User: My target is a START-like domain-containing protein from Prevotellaceae.

Target sequence: MSKQQVLIERELQSNSKDRIWSIISDTDKLSRWIADEIQEEGKKLHFIWGDLQSSHDSRMATIAKKVKYHYIRLKWTDEEDPNAFLELRMEKSSISDNYVLFITDFAEPDDIDTMEDLWADNLDRLHQFSGL

Starting binder: LSERVRRAIREGPDPEARRRLRSLAEDVQALVEAEDLAEISPEEVKSLLRRIFFGIQFKDPEMREAFRDLYRAAKRVLEAL

The predicted pose of the binder on its target:
Amino acid sequence: MSKQQVLIERELQSNSKDRIWSIISDTDKLSRWIADEIQEEGKKLHFIWGDLQSSHDSRMATIAKKVKYHYIRLKWTDEEDPNAFLELRMEKSSISDNYVLFITDFAEPDDIDTMEDLWADNLDRLHQFSGL
Amino acid sequence: LSERVRRAIREGPDPEARRRLRSLAEDVQALVEAEDLAEISPEEVKSLLRRIFFGIQFKDPEMREAFRDLYRAAKRVLEAL
């Protein structure tokens, strides 16, 4: 079954492009909200959930495209759907002058609601550590 | 745990997927069987939910359904907290 695009968005409490860019592109900061650890080797990112010294799970992504102050797009190396990707995109709101974070991910229809809940939880973690 | 999970652990086509499913099933079972819900950390359950969903992407439909069963079981524990 083909995956469907899921768009999650959250207005962040900052108009600083450097601050927003760092939380979506800096692997040390990404590891604070999207995963538990991220190891970068060239264009490959090794996402780790759990504790490396005990029980953990992992997934590898390749950085498909990275445009400073705009977006980073990743492709999971184990993904069967050639149209599926993970993208973190920042755009400034013309109304509030704050940045809005757009997350594009892909899920099978049965998993869409769960994916939205988990990304909301990730965004809550982002808020907890960064104030955003 | 569901019979689908037990069957997938025993007979799934990918040895690595079976190992991960077994490990996660043990963690979920421990939560389900806990005598004192007040000692369960909601954050630990949320971490487990993230591991089940984001860290595991398998091709086999039966394996995916087994992971979904685990997710739902852990979610029910979280909702009881």

Advisor: Every structure and effect on binding here is a computed prediction, not a measurement.

User: In the first round, would Arg64Phe give me a better binder? Arg64 forms a salt bridge with the target's Glu108.

Advisor: No, a worse one is predicted. Phenylalanine finds no steady contact, and the lost charge pairing is the likely cost.

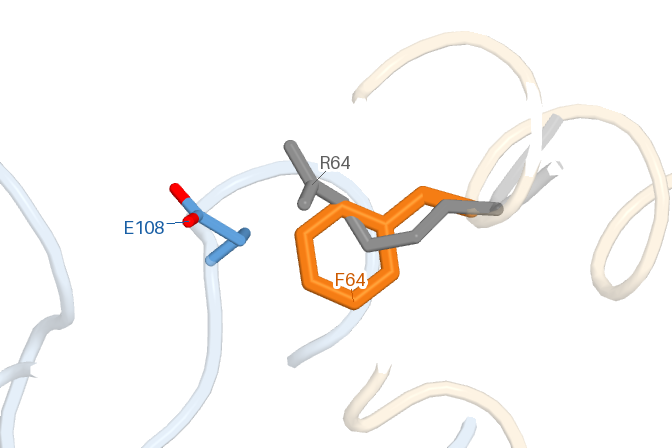
Arg64Phe near Glu108, with the old side chain gray, the new one orange and target residues blue. In every panel, a dashed line is a polar contact in that particular model; the text goes by what most predictions agree on, which may be fewer bonds.

User: What is your verdict on Phe53Ala/Glu65Asp? In the binder's third helix, Phe53 rests against the target's Thr114, Met115 and Leu118, while Glu65, in the fourth, sits near the target's like-charged Asp110.

Advisor: A predicted hindrance. Ala53 only grazes Thr114, and Asp65 has no steady partner. Lost hydrophobic packing is plausible, though the replacements aren't separated.

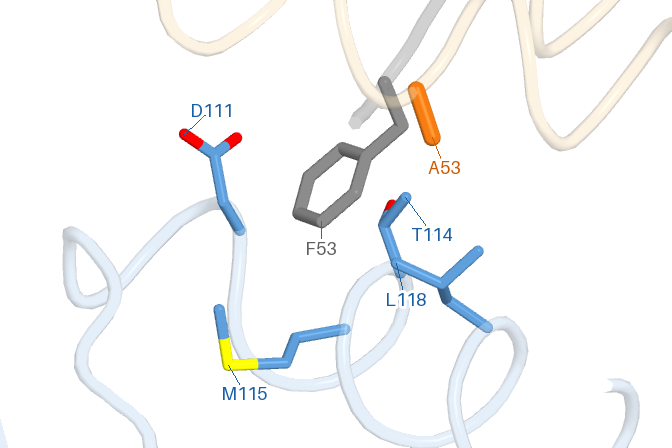
Phe53Ala with the target's Thr114, Met115 and Leu118.

User: Would Arg20Gln/Arg64Glu tighten or loosen the grip? These arginines pair with the target's Asp57 and Glu108, respectively.

Advisor: Loosen it greatly, by prediction. No reliable bound arrangement emerges. Removing both positive charges and putting an acid near Glu108 could explain that.

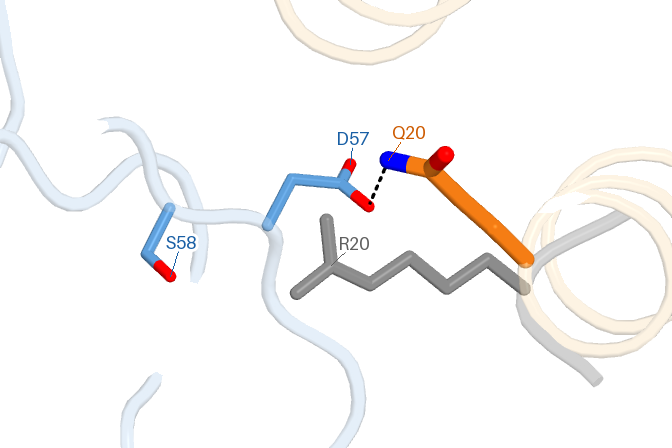
Arg20Gln with the target's Asp57 and Ser58.

User: Tell me whether Arg51Met gains or loses affinity. Arg51 lies against the target's Trp49 and Ser55, hydrogen-bonds to that serine and pairs with its Asp57.

Advisor: It loses predicted affinity. Methionine packs against the target's Trp49, His56 and Asp57 but makes neither polar link, suggesting that packing alone is insufficient.

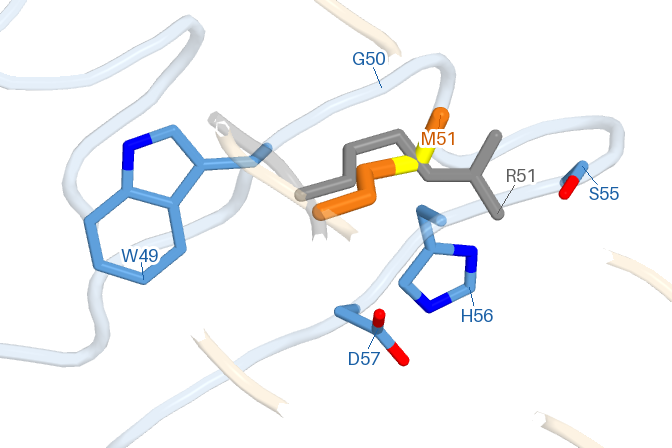
Arg51Met with the target's Trp49, Ser55, His56 and Asp57.

User: Does binding get worse or better with Lys46Arg? Lys46 forms a salt bridge with the target's Asp121.

Advisor: Better, the prediction says, making this the best design so far. The bridge persists, while the binder's Arg51 trades its hydrogen bond to the target's Ser55 for packing against Asp57. Arginine's broader charged group may engage Asp121 more readily.

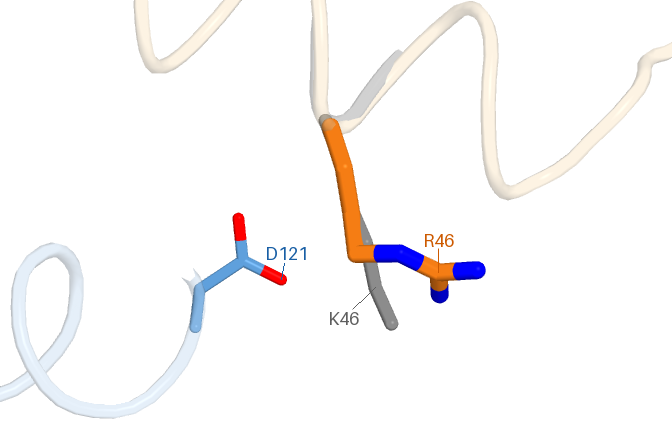
Lys46Arg beside the target's Asp121.

User: Building on that, would Arg68Lys give me a better binder? Arg68 bridges the target's Glu108 and Asp111.

Advisor: No, a far worse one is predicted. Lysine keeps Asp111 and hydrogen-bonds to the target's Asp110 backbone, but both it and the binder's Arg64 lose their bridges to Glu108. Spanning two acids seems to need arginine's forked tip.

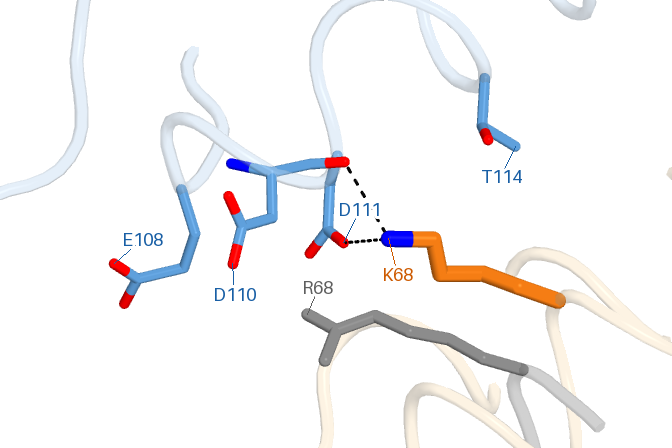
Arg68Lys with the target's Glu108, Asp110 and Asp111.

User: Is Ile56Ala a help, a hindrance or neither? Ile56, in a binder loop, leans on the target's Asp57.

Advisor: A predicted help, and it joins Lys46Arg in the best design so far. Alanine makes no steady contact, and the binder's Arg51 shifts its packing from Asp57 to the target's Gly50. Perhaps a bulky hydrophobic group suits that acid poorly.

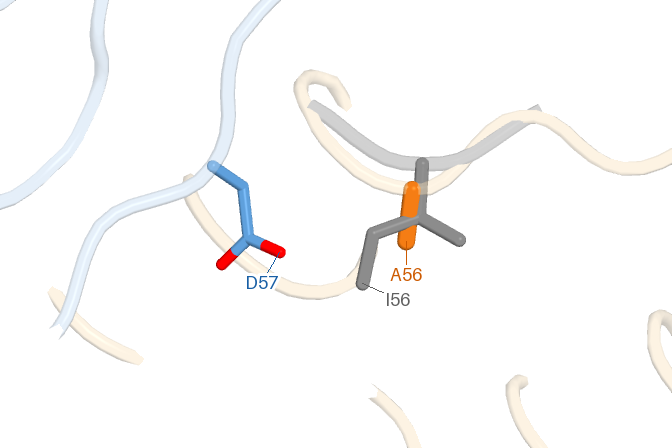
Ile56Ala beside the target's Asp57.

User: Would Phe54His tighten or loosen the grip? Phe54 nestles against the target's Trp49, Leu118 and Trp119.

Advisor: Loosen it, as modelled. Histidine retains only Trp49, probably because a smaller, polar ring fills this hydrophobic patch less well.

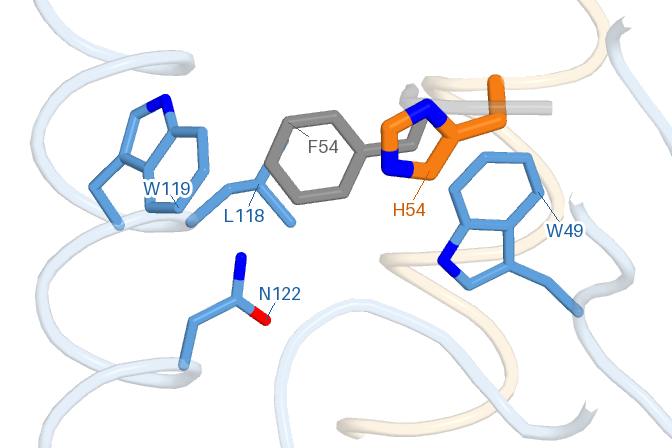
Phe54His with the target's Trp49, Leu118 and Trp119.

User: Does Phe53Thr gain or lose affinity? Phe53 currently covers the target's Asp111, Thr114, Met115 and Leu118.

Advisor: It loses a great deal of predicted affinity. Threonine only brushes Thr114 and Leu118. The binder's Phe54 also loses the target's Leu118 and Trp119, and Arg46 loses its salt bridge, so the large ring may seat the whole helix.

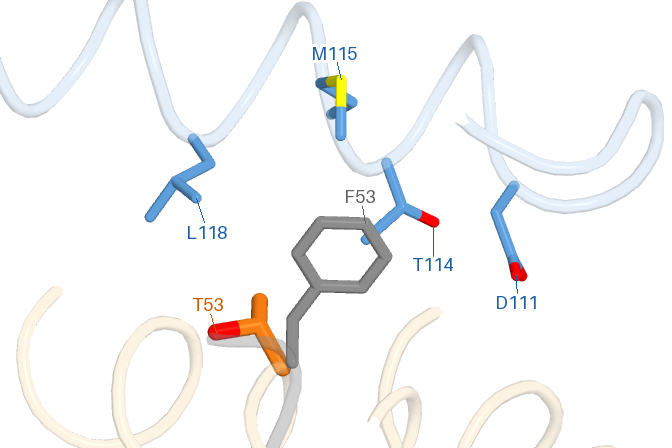
Phe53Thr with the target's Asp111, Thr114, Met115 and Leu118.

User: Is binding worse or better with Gly55Leu/Tyr71Met? Gly55 skims the target's Trp49, Asp57 and Ser58, and Tyr71 lies on its Thr114 and Leu118.

Advisor: Much worse, by prediction, with no dependable placement of the binder. Leucine may not fit where glycine sat, but neither replacement is tested alone.

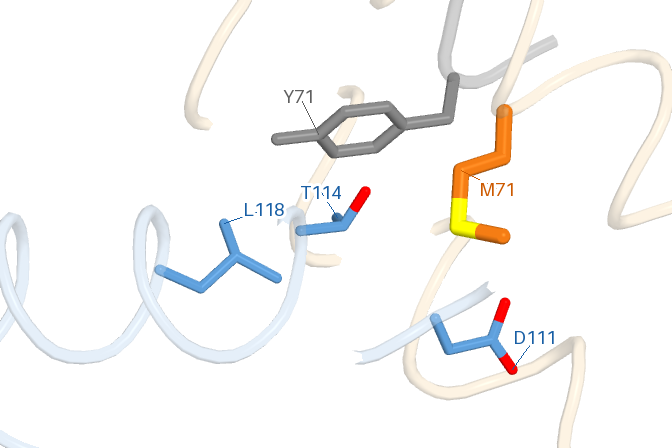
Tyr71Met with the target's Asp111, Thr114 and Leu118.

User: Would Leu24Tyr/Leu49Lys give me a better binder? These leucines lightly touch the target's Asp57 and Leu118, respectively.

Advisor: No, a much worse one is expected. Tyr24 hydrogen-bonds to Asp57 and Lys49 pairs with the target's Asp117, but the binder's Arg51 loses its bridge to Asp57. The new links may displace better ones, or the leucines may support the binder's fold.

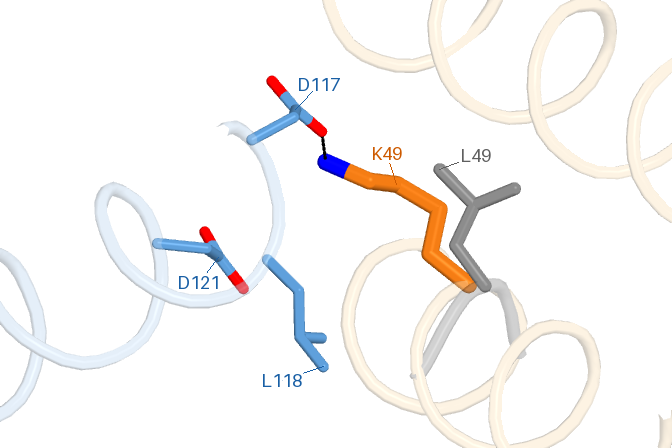
Leu49Lys with the target's Asp117, Leu118 and Asp121.

User: What is your verdict on Phe53Val/Glu65Arg? Phe53 spans the target's Asp111, Thr114, Met115 and Leu118, and Glu65 neighbors its Asp110.

Advisor: A large predicted hindrance. Valine holds only Leu118, Arg65 finds no steady partner, and the binder's Phe54 again loses the target's Leu118 and Trp119. The resemblance to Phe53Thr suggests that shrinking position 53 is responsible.

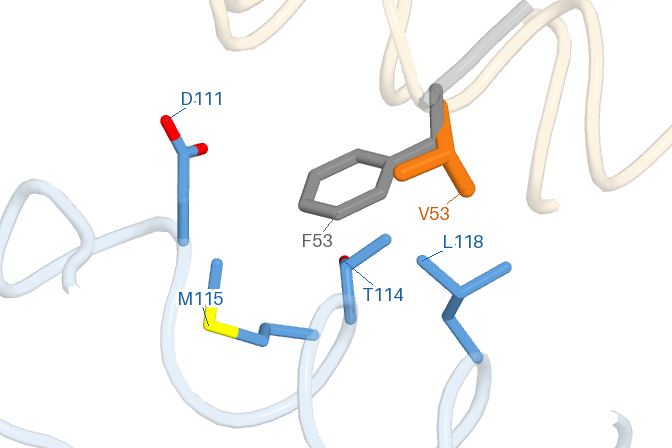
Phe53Val with the target's Asp111, Thr114, Met115 and Leu118.

User: Would Phe54Ala tighten or loosen the grip? That ring contacts the target's Trp49, Leu118 and Trp119.

Advisor: Loosen it sharply, the prediction says. Alanine reaches only Trp49 and fares worse than histidine, consistent with this patch needing hydrophobic bulk.

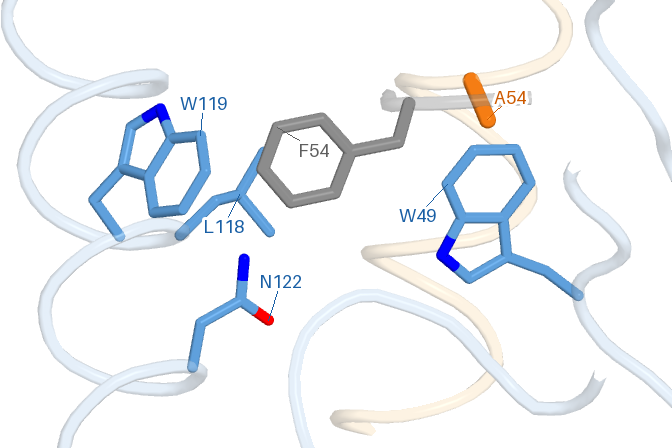
Phe54Ala with the target's Trp49, Leu118 and Trp119.

User: Tell me whether Glu65Pro/Phe67Arg gains or loses affinity. Glu65 sits near the target's Asp110, and Phe67 has no steady target contact.

Advisor: It gains predicted affinity, and both replacements enter the best design so far. Arg67 forms a salt bridge with the target's Asp111, while Pro65 has no steady partner. Elsewhere, the binder's Asp27 gains a hydrogen bond to the target's Ser55, and its Arg20 and Lys59 lose their salt bridges. Added attraction or relieved repulsion could explain the gain.

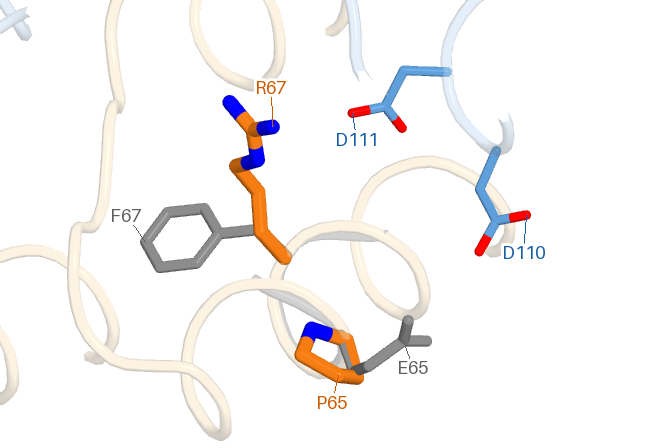
Glu65Pro/Phe67Arg with the target's Asp110 and Asp111.

User: Does binding get worse or better with Ile9Leu/Glu26Gln/Pro65Glu? None of the outgoing residues touches the target steadily.

Advisor: Better, as computed, so all three are carried forward. Leu9 and Gln26 make no steady contact, Glu65 returns beside the target's Asp110, and the binder's Arg64 adds packing against the target's Glu108. These contacts hardly explain the gain. Since proline is dispensable, Arg67 probably drove the previous round's improvement.

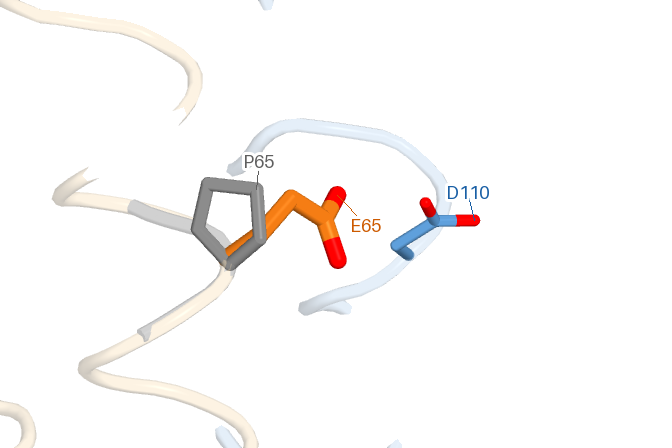
Pro65Glu beside the target's Asp110.

User: Would Gln57Val give me a better binder? Gln57, in a binder loop, rests against the target's Arg59.

Advisor: No, an equivalent one is predicted, so glutamine stays. Valine also packs against Arg59, suggesting that this contact needs no amide.

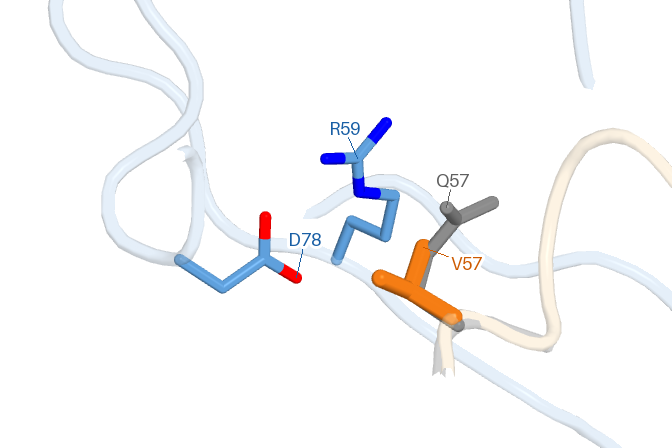
Gln57Val with the target's Arg59 and Asp78.

User: Is Tyr71Leu a help, a hindrance or neither? Tyr71 lies against the target's Thr114 and Leu118.

Advisor: Neither, by prediction, and tyrosine stays. Leucine just grazes Thr114, while the binder's Lys75 gains a hydrogen bond to it, possibly compensating. The ring appears optional, which casts more suspicion on Gly55Leu in the earlier pair.

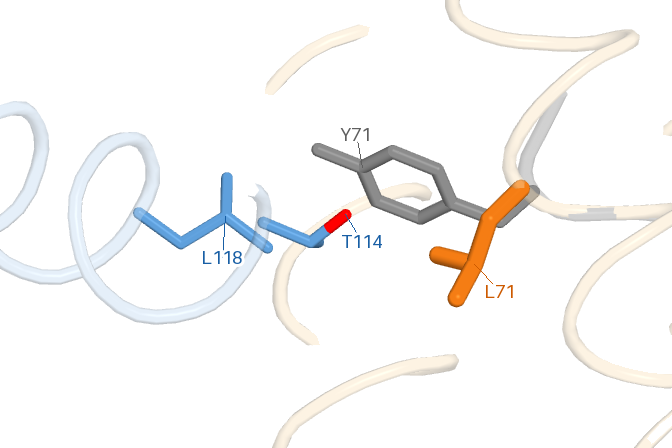
Tyr71Leu with the target's Thr114 and Leu118.

User: Would Leu24Ile/Arg51Lys/Phe53Met tighten or loosen the grip? Leu24 brushes the target's Asp57. Arg51 pairs with that acid and packs along the target's Trp49, Ser55 and His56, while Phe53 covers its Asp111, Thr114, Met115 and Leu118.

Advisor: Loosen it greatly, as modelled. Ile24 has no steady contact, Lys51 hydrogen-bonds to Ser55 but lacks the Asp57 bridge, and Met53 keeps phenylalanine's partners. The binder's Arg64 also loses its bridge to the target's Glu108. The missing bridges may matter, but no single replacement can be blamed.

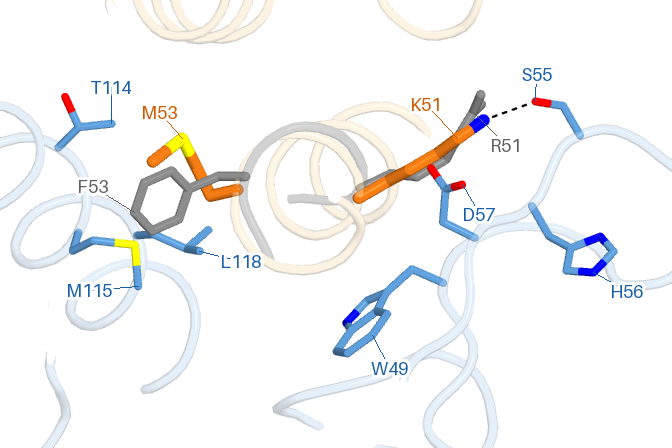
Arg51Lys/Phe53Met with the target's Trp49, Ser55, Asp57, Thr114, Met115 and Leu118.

User: Which design is best overall?

Advisor: The one carrying Ile9Leu/Glu26Gln/Lys46Arg/Ile56Ala/Phe67Arg. It is predicted to bind far better than the start, with a confidently modelled interface.

Final sequence: LSERVRRALREGPDPEARRRLRSLAQDVQALVEAEDLAEISPEEVRSLLRRIFFGAQFKDPEMREARRDLYRAAKRVLEAL

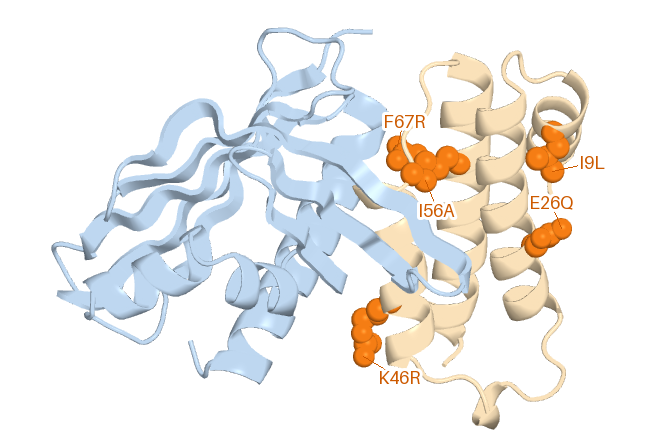
The final complex, with the target pale blue, the binder pale orange and side chains that differ from the start as orange spheres.

User: What does this target want from a binder?

Advisor: The predictions favor a hydrophobic center flanked by arginines. The binder's Phe53 covers the target's Thr114, Met115 and Leu118, and its Phe54 meets Trp49, Leu118 and Trp119. Both positions appear to need large nonpolar rings.

Around them, arginine is favored at binder position 46 for the target's Asp121, at 51 for Asp57, and at 64, 67 and 68 for the acidic Glu108 and Asp111. Alanine is preferred to isoleucine at binder position 56, while 57 tolerates valine and 71 tolerates leucine.

The predictions argue against shrinking either phenylalanine, removing the charge at 51 or 64, or assuming lysine can stand in for arginine. More tentatively, since the evidence comes from combined replacements, they favor keeping the binder's Gly55, Leu24 and Leu49.